The target is a YCII-related domain-containing protein.

Target sequence: MAVFAVTYVYAPDPARLDAFRPEHRAFLGALHDAGSVVVSGPLPAADGVGGALLIVEAPDADAAAALLDDDPFRREGLVAERVVRAWVPVIGSLGR

Starting nanobody, numbered sequentially: EVQLVESGGGLVQAGGSLRLSCVASGIDVRTSLMAWYRQPPGNERDWVATIYKPYTSYADSVKGRFTVSRDNAKNTLYLQMNSLEPEDTATYYCWDIRRRIWGQGTLVTVSS

The two are predicted to dock like this:
Amino acid sequence: MAVFAVTYVYAPDPARLDAFRPEHRAFLGALHDAGSVVVSGPLPAADGVGGALLIVEAPDADAAAALLDDDPFRREGLVAERVVRAWVPVIGSLGR
Amino acid sequence: EVQLVESGGGLVQAGGSLRLSCVASGIDVRTSLMAWYRQPPGNERDWVATIYKPYTSYADSVKGRFTVSRDNAKNTLYLQMNSLEPEDTATYYCWDIRRRIWGQGTLVTVSS
Repeated sequence: MAVFAVTYVYAPDPARLDAFRPEHRAFLGALHDAGSVVVSGPLPAADGVGGALLIVEAPDADAAAALLDDDPFRREGLVAERVVRAWVPVIGSLGR
Repeated sequence: EVQLVESGGGLVQAGGSLRLSCVASGIDVRTSLMAWYRQPPGNERDWVATIYKPYTSYADSVKGRFTVSRDNAKNTLYLQMNSLEPEDTATYYCWDIRRRIWGQGTLVTVSS
């Protein structure tokens, strides 16, 4: 198992982001309860565009992406960009 | 090489309308994350509007008066500005968010 930093850039549609956010958070909450999402949180908006950082545990990058493919935000076209990068924590802890 | 060229600025009376254009080269506006900013005289650049595919977002100060759009065939971004106020006086810039590229700007002056 490896750790991945996944970043989102959201579509600039704050009304629809707000409307689907409860379902999105329930989706990530379920992955967190299963141990797949270690931590998740919003990146503050810039240029009228919000984002997120997710720390995900998976066997490889493709598996990390697949875990997140059913996100209601992605289903609704609200994720303008998703980047998955392998990450090795060296200093500090994720509180697991 | 990415270039953004704004045009359509000028002098307009309060309550009037203008449409700004931003012609892009080196990118495809159809799939780009693009924004309009403005810089009032003596102030910093302020975010105005953002567009990505069919999605748009606006600063509170321009909602209902300004509309961002694009023409994919001309690779051009537009800002339709209606009900202009003297406070809208600024140099307007288009901005490629991902590449962090500004155009040169176009001046809009709104007289009372």

All structures and binding outcomes here come from prediction rather than measurement.

## Candidate 1

Against the starting design, Y55P in CDR2 with I97Q in CDR3 is predicted to give a poorer binder. Neither version settles into a reliable pose, so contacts cannot explain the difference. The start is kept.

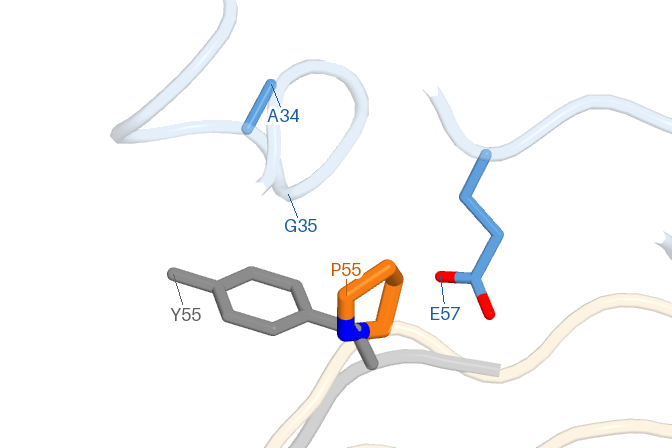
Y55P near target Ala34, Gly35 and Glu57, with the old binder overlaid on the new pose (old side chain gray, new orange, target blue). Throughout, dashed lines are the polar contacts of just the one model drawn; only those that persist from model to model count as bonds in the text.

## Candidate 2

Y52W with Y55F, both in CDR2, is expected to improve binding greatly. A defined pose appears: Trp52 rests against target Ala11, Pro12 and Ala80, and Phe55 against Ala11, Pro12, Asp13, Gly77 and Leu78. This largely nonpolar surface plausibly suits rings without tyrosine's hydroxyl. Both substitutions are carried forward.

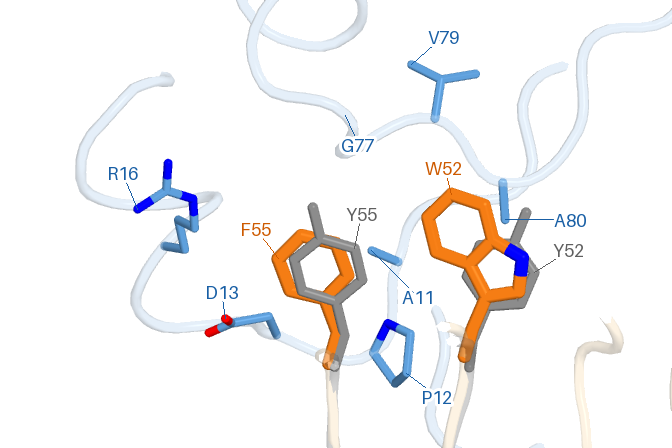
Y52W and Y55F beside target Ala11, Pro12, Asp13 and Ala80.

## Candidate 3

It seems that I51V, F55S and R98F together are highly unfavorable to predicted binding. Ile51 only grazes target Pro12, but the other substitutions remove the Phe55 ring and CDR3 Arg98's salt bridge to target Glu81. The pose becomes uncertain, and no single cause can be isolated.

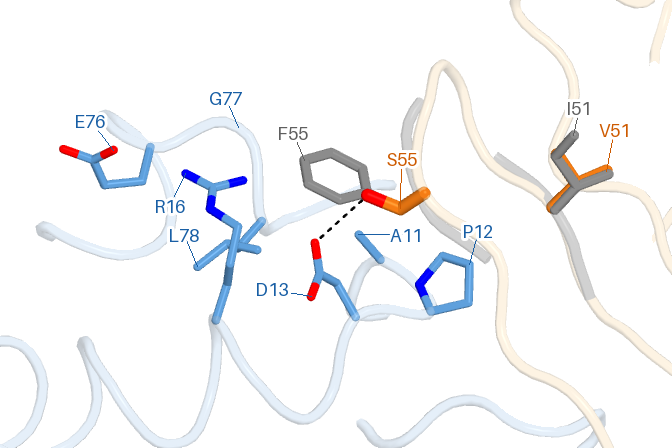
F55S and I51V near target Pro12, Asp13 and Leu78.

## Candidate 4

Against the best design so far, T50R with W52F is predicted to give a much poorer binder. In CDR2, Thr50 touches target Pro12 and hydrogen-bonds to the Asp47 backbone. Arginine may be too long there, while phenylalanine offers less surface than Trp52. No dependable pose remains.

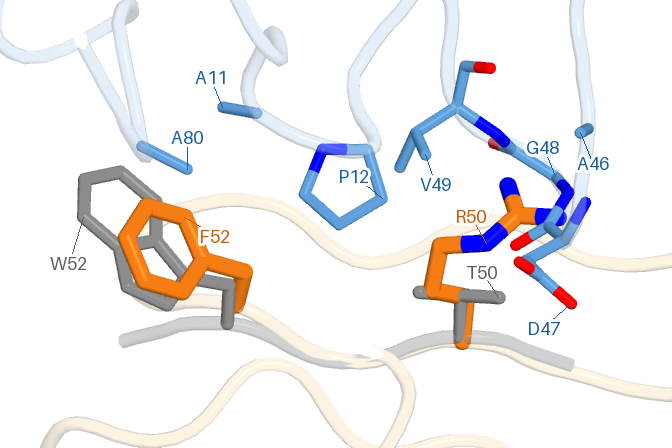
T50R and W52F, overlaid on the earlier pose, near target Pro12, Asp47 and Ala80.

## Candidate 5

P54K, T56I and R98K together are expected to improve binding. Position 54 makes no lasting contact either way. Ile56 only brushes target Pro12, losing Thr56's backbone hydrogen bond, and Lys98 gives up the Glu81 salt bridge. Binder Ser57 also loses its bond to the target Gly48 backbone. These losses do not explain the gain, but all three substitutions are kept.

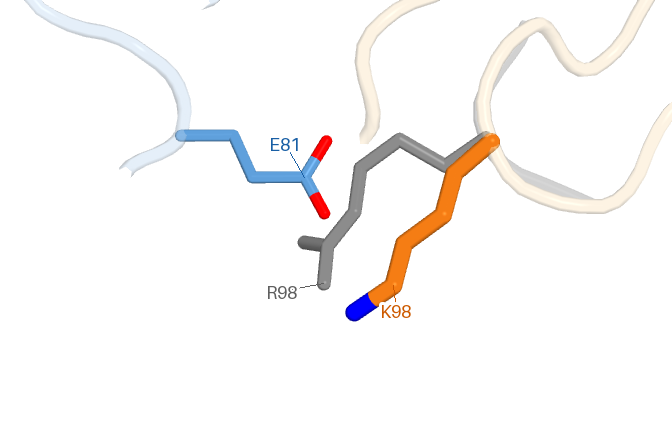
R98K beside target Glu81.

## Candidate 6

It seems that F55Y, I56L and K98R together are strongly unfavorable to predicted binding. Leu56 restores the backbone bond to target Pro12 and Arg98 the Glu81 salt bridge, yet Tyr55 lacks Phe55's contact with target Leu78. The hydroxyl may fit poorly there, and the extra polar bonds do not rescue the design.

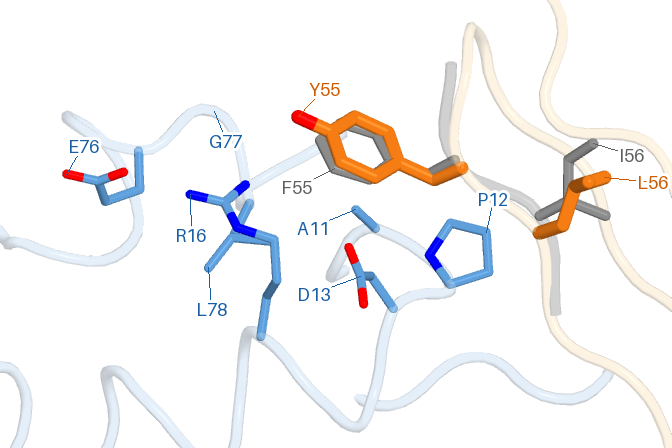
F55Y and I56L near target Pro12, Asp13 and Leu78.

## Candidate 7

S57I in CDR2 with K98R is predicted to leave a much poorer binder than the best design so far. Ile57 extends serine's contact with target Pro12 to Pro14, and the Glu81 salt bridge returns, but binder Phe55 loses target Leu78. Arg98 may shift the binder unhelpfully, though it is not tested alone.

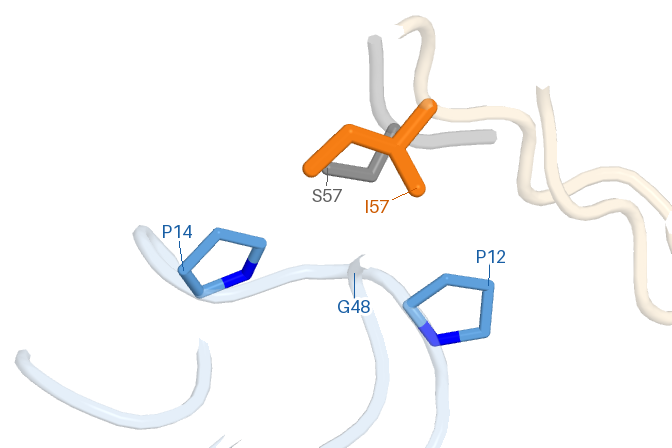
S57I beside target Pro12, Pro14 and Gly48.

## Candidate 8

L33W with S57L is expected to impair binding severely, and the pose is no longer reliable. In CDR1, Leu33 lightly meets target Val9, Pro12 and Val49, where tryptophan may be too bulky. Leucine also replaces the small, polar Ser57 next to target Pro12.

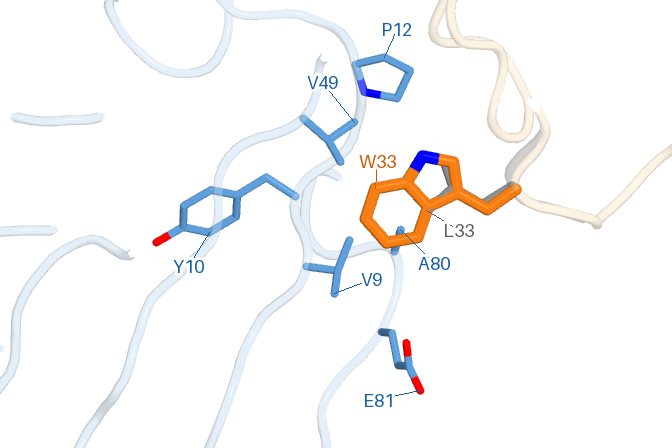
L33W, overlaid on the earlier pose, near target Val9, Pro12 and Val49.

## Candidate 9

It seems that T50I, F55A and S57N together are very unfavorable to predicted binding. Isoleucine lacks the hydroxyl Thr50 offers the target Asp47 backbone, alanine removes the Phe55 ring, and asparagine alters the contact with target Pro12. The model cannot place this binder with confidence.

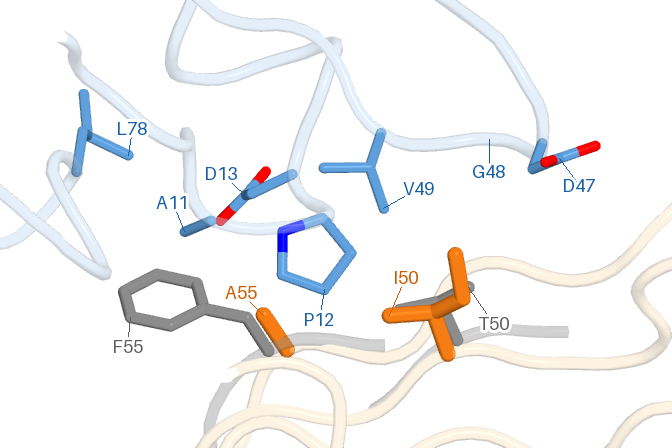
T50I and F55A near target Pro12, Asp47 and Leu78.

## Candidate 10

Against the best design so far, F55G, S57N and K98S are predicted to leave binding about unchanged. Gly55 merely skims target Pro12 and Asp13. However, Asn57 reaches target Pro14 and bonds to the Gly48 backbone, Ser98 hydrogen-bonds to Glu81, and binder Ile56 gains a backbone bond to Pro12. These may offset the missing ring, which points toward T50I as a problem in candidate 9. Nothing is carried forward.

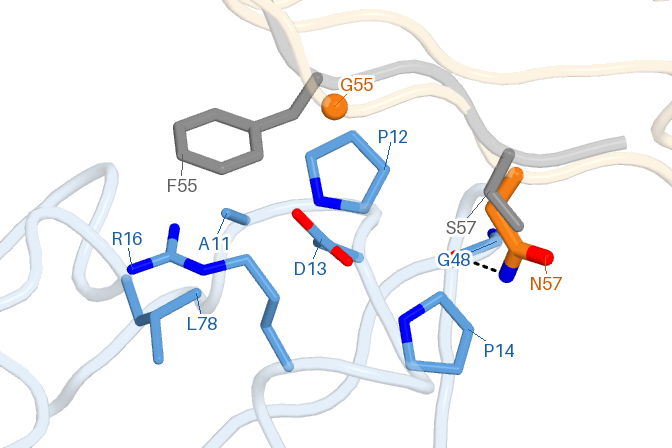
F55G and S57N near target Pro12, Pro14 and Gly48.

## Candidate 11

T50I, I97V and K98S together sharply weaken modelled binding, leaving no trustworthy pose. Ser98 is tolerated in candidate 10, so suspicion falls on losing Thr50's hydrogen bond to target Asp47, or on shortening Ile97, which leans against that same residue.

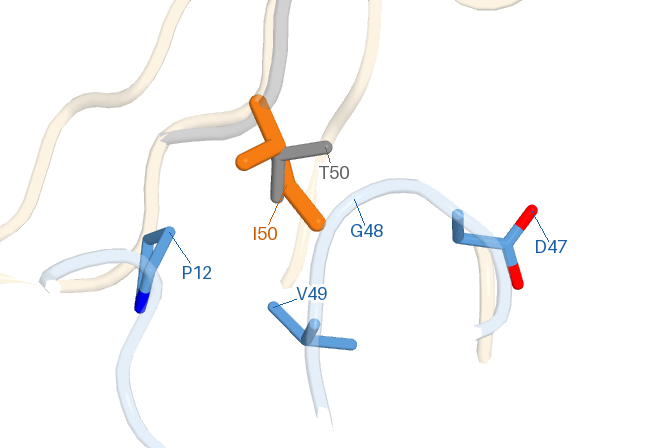
T50I, overlaid on the earlier pose, near target Pro12 and Asp47.

## Candidate 12

It seems that M34L with S57R is favorable to predicted binding. CDR1 position 34 has no persistent target contact before or after. Arg57 keeps serine's contact with target Pro12, adds Pro14 and hydrogen-bonds to the Gly48 backbone, plausibly using its long stem for the prolines and its polar tip for the backbone. Binder Trp52 also gains target Gly77, and Lys98 sits closer against Glu81. Both substitutions are kept.

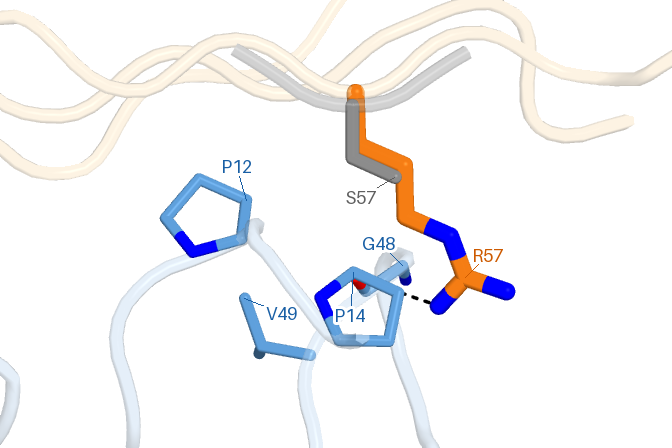
S57R beside target Pro12, Pro14 and Gly48.

## Candidate 13

Against the best design so far, L33N with I56F is predicted to make a far poorer binder, with no settled pose. Asparagine brings a polar group to Leu33's light, nonpolar contacts with target Val9, Pro12, Val49 and Ala80. Phenylalanine adds bulk where Ile56 grazes Pro12. Either could be responsible.

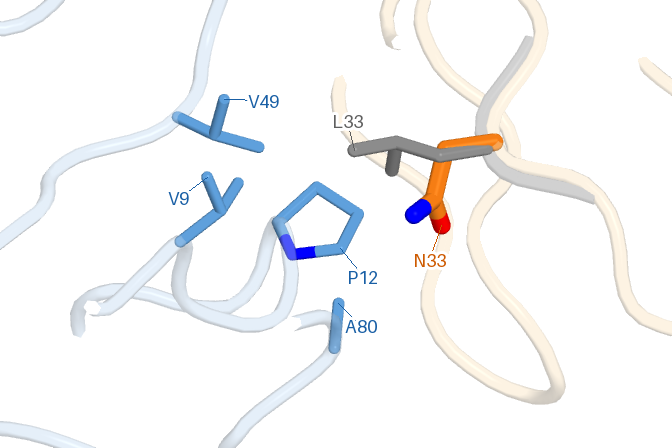
L33N, overlaid on the earlier pose, near target Val9, Val49 and Ala80.

## Candidate 14

R57K with I97L is expected to impair binding greatly, and the pose becomes doubtful. Lysine keeps the charge but may not reproduce Arg57's fit against the target prolines and Gly48 backbone. Leucine changes Ile97's branching beside target Asp47. Shape may matter at either site.

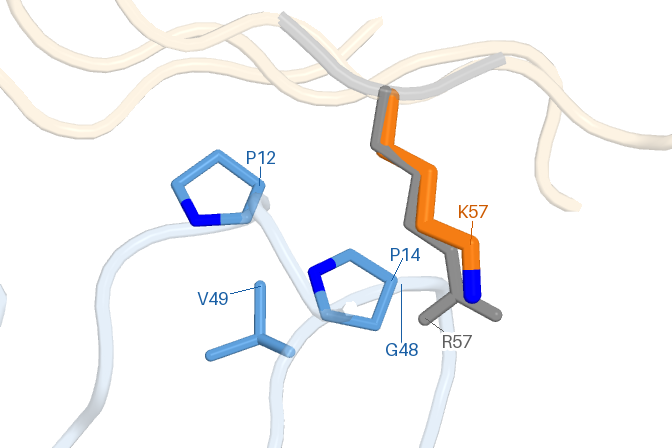
R57K beside target Pro12, Pro14 and Gly48.

## Candidate 15

It seems that F55Y with R57S is unfavorable to predicted binding. Tyr55 again lacks the contact with target Leu78. Ser57 retains target Pro12 but loses Pro14 and the Gly48 hydrogen bond. The pose survives, apparently with less holding CDR2 in place.

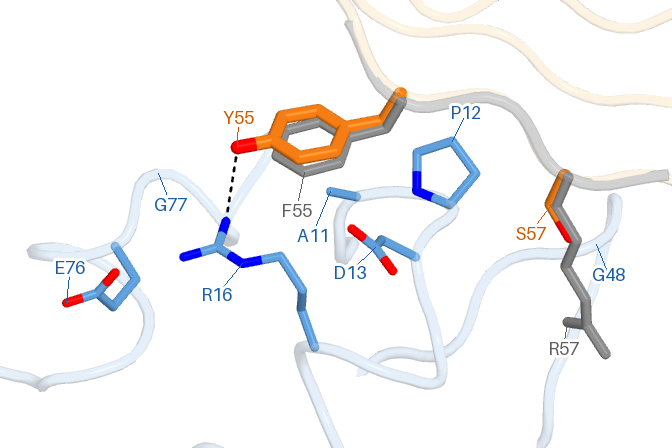
F55Y and R57S near target Pro12, Asp13 and Gly48.

## Candidate 16

T50M with W95L is predicted to leave a much poorer binder than the best design so far. Thr50 and CDR3 Trp95 both hydrogen-bond to target Asp47, and neither new side chain can donate such a bond. That may be why no convincing pose is found.

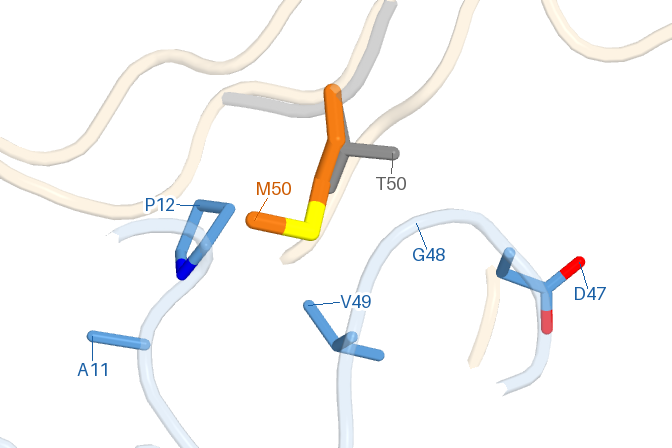
T50M, overlaid on the earlier pose, near target Pro12 and Asp47.

## What the predictions favor

Candidate 12 is the best overall, carrying M34L, Y52W, P54K, Y55F, T56I, S57R and R98K. It is predicted to bind far better than the start, with a moderately confident interface.

Final sequence: EVQLVESGGGLVQAGGSLRLSCVASGIDVRTSLLAWYRQPPGNERDWVATIWKKFIRYADSVKGRFTVSRDNAKNTLYLQMNSLEPEDTATYYCWDIKRRIWGQGTLVTVSS

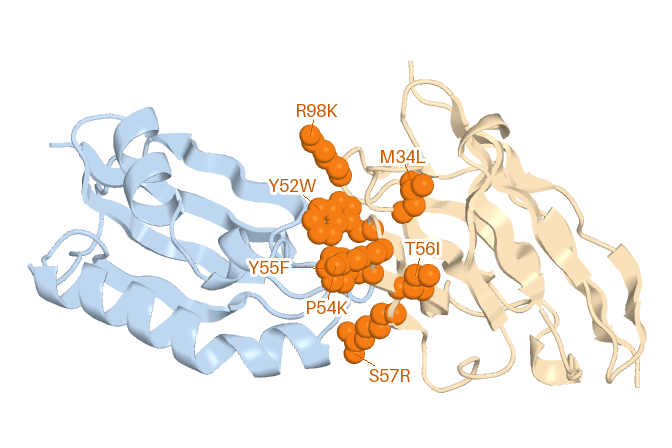
The final complex, with the target pale blue, the binder pale orange and side chains that differ from the start as orange spheres.

The predictions favor covering the target surface around Pro12, Leu78 and Ala80 with binder Trp52 and Phe55, although Phe55 can apparently be spared when other contacts compensate. Position 57 suits a side chain that both reaches target Pro14 and hydrogen-bonds to the Gly48 backbone, as arginine does.

Target Asp47 calls for hydrogen-bonding partners: binder Tyr37, Thr50 and Trp95, with framework Trp47 also bonding to its backbone and Ile97 lying alongside. Lys98 covers target Glu81, and restoring a salt bridge there brings no predicted benefit in the combinations tried.

The predictions disfavor replacing Thr50, Leu33 or Ile97, putting tyrosine at 55, and placing isoleucine or leucine at 57. Since every candidate combines substitutions, these preferences for individual positions remain inferences.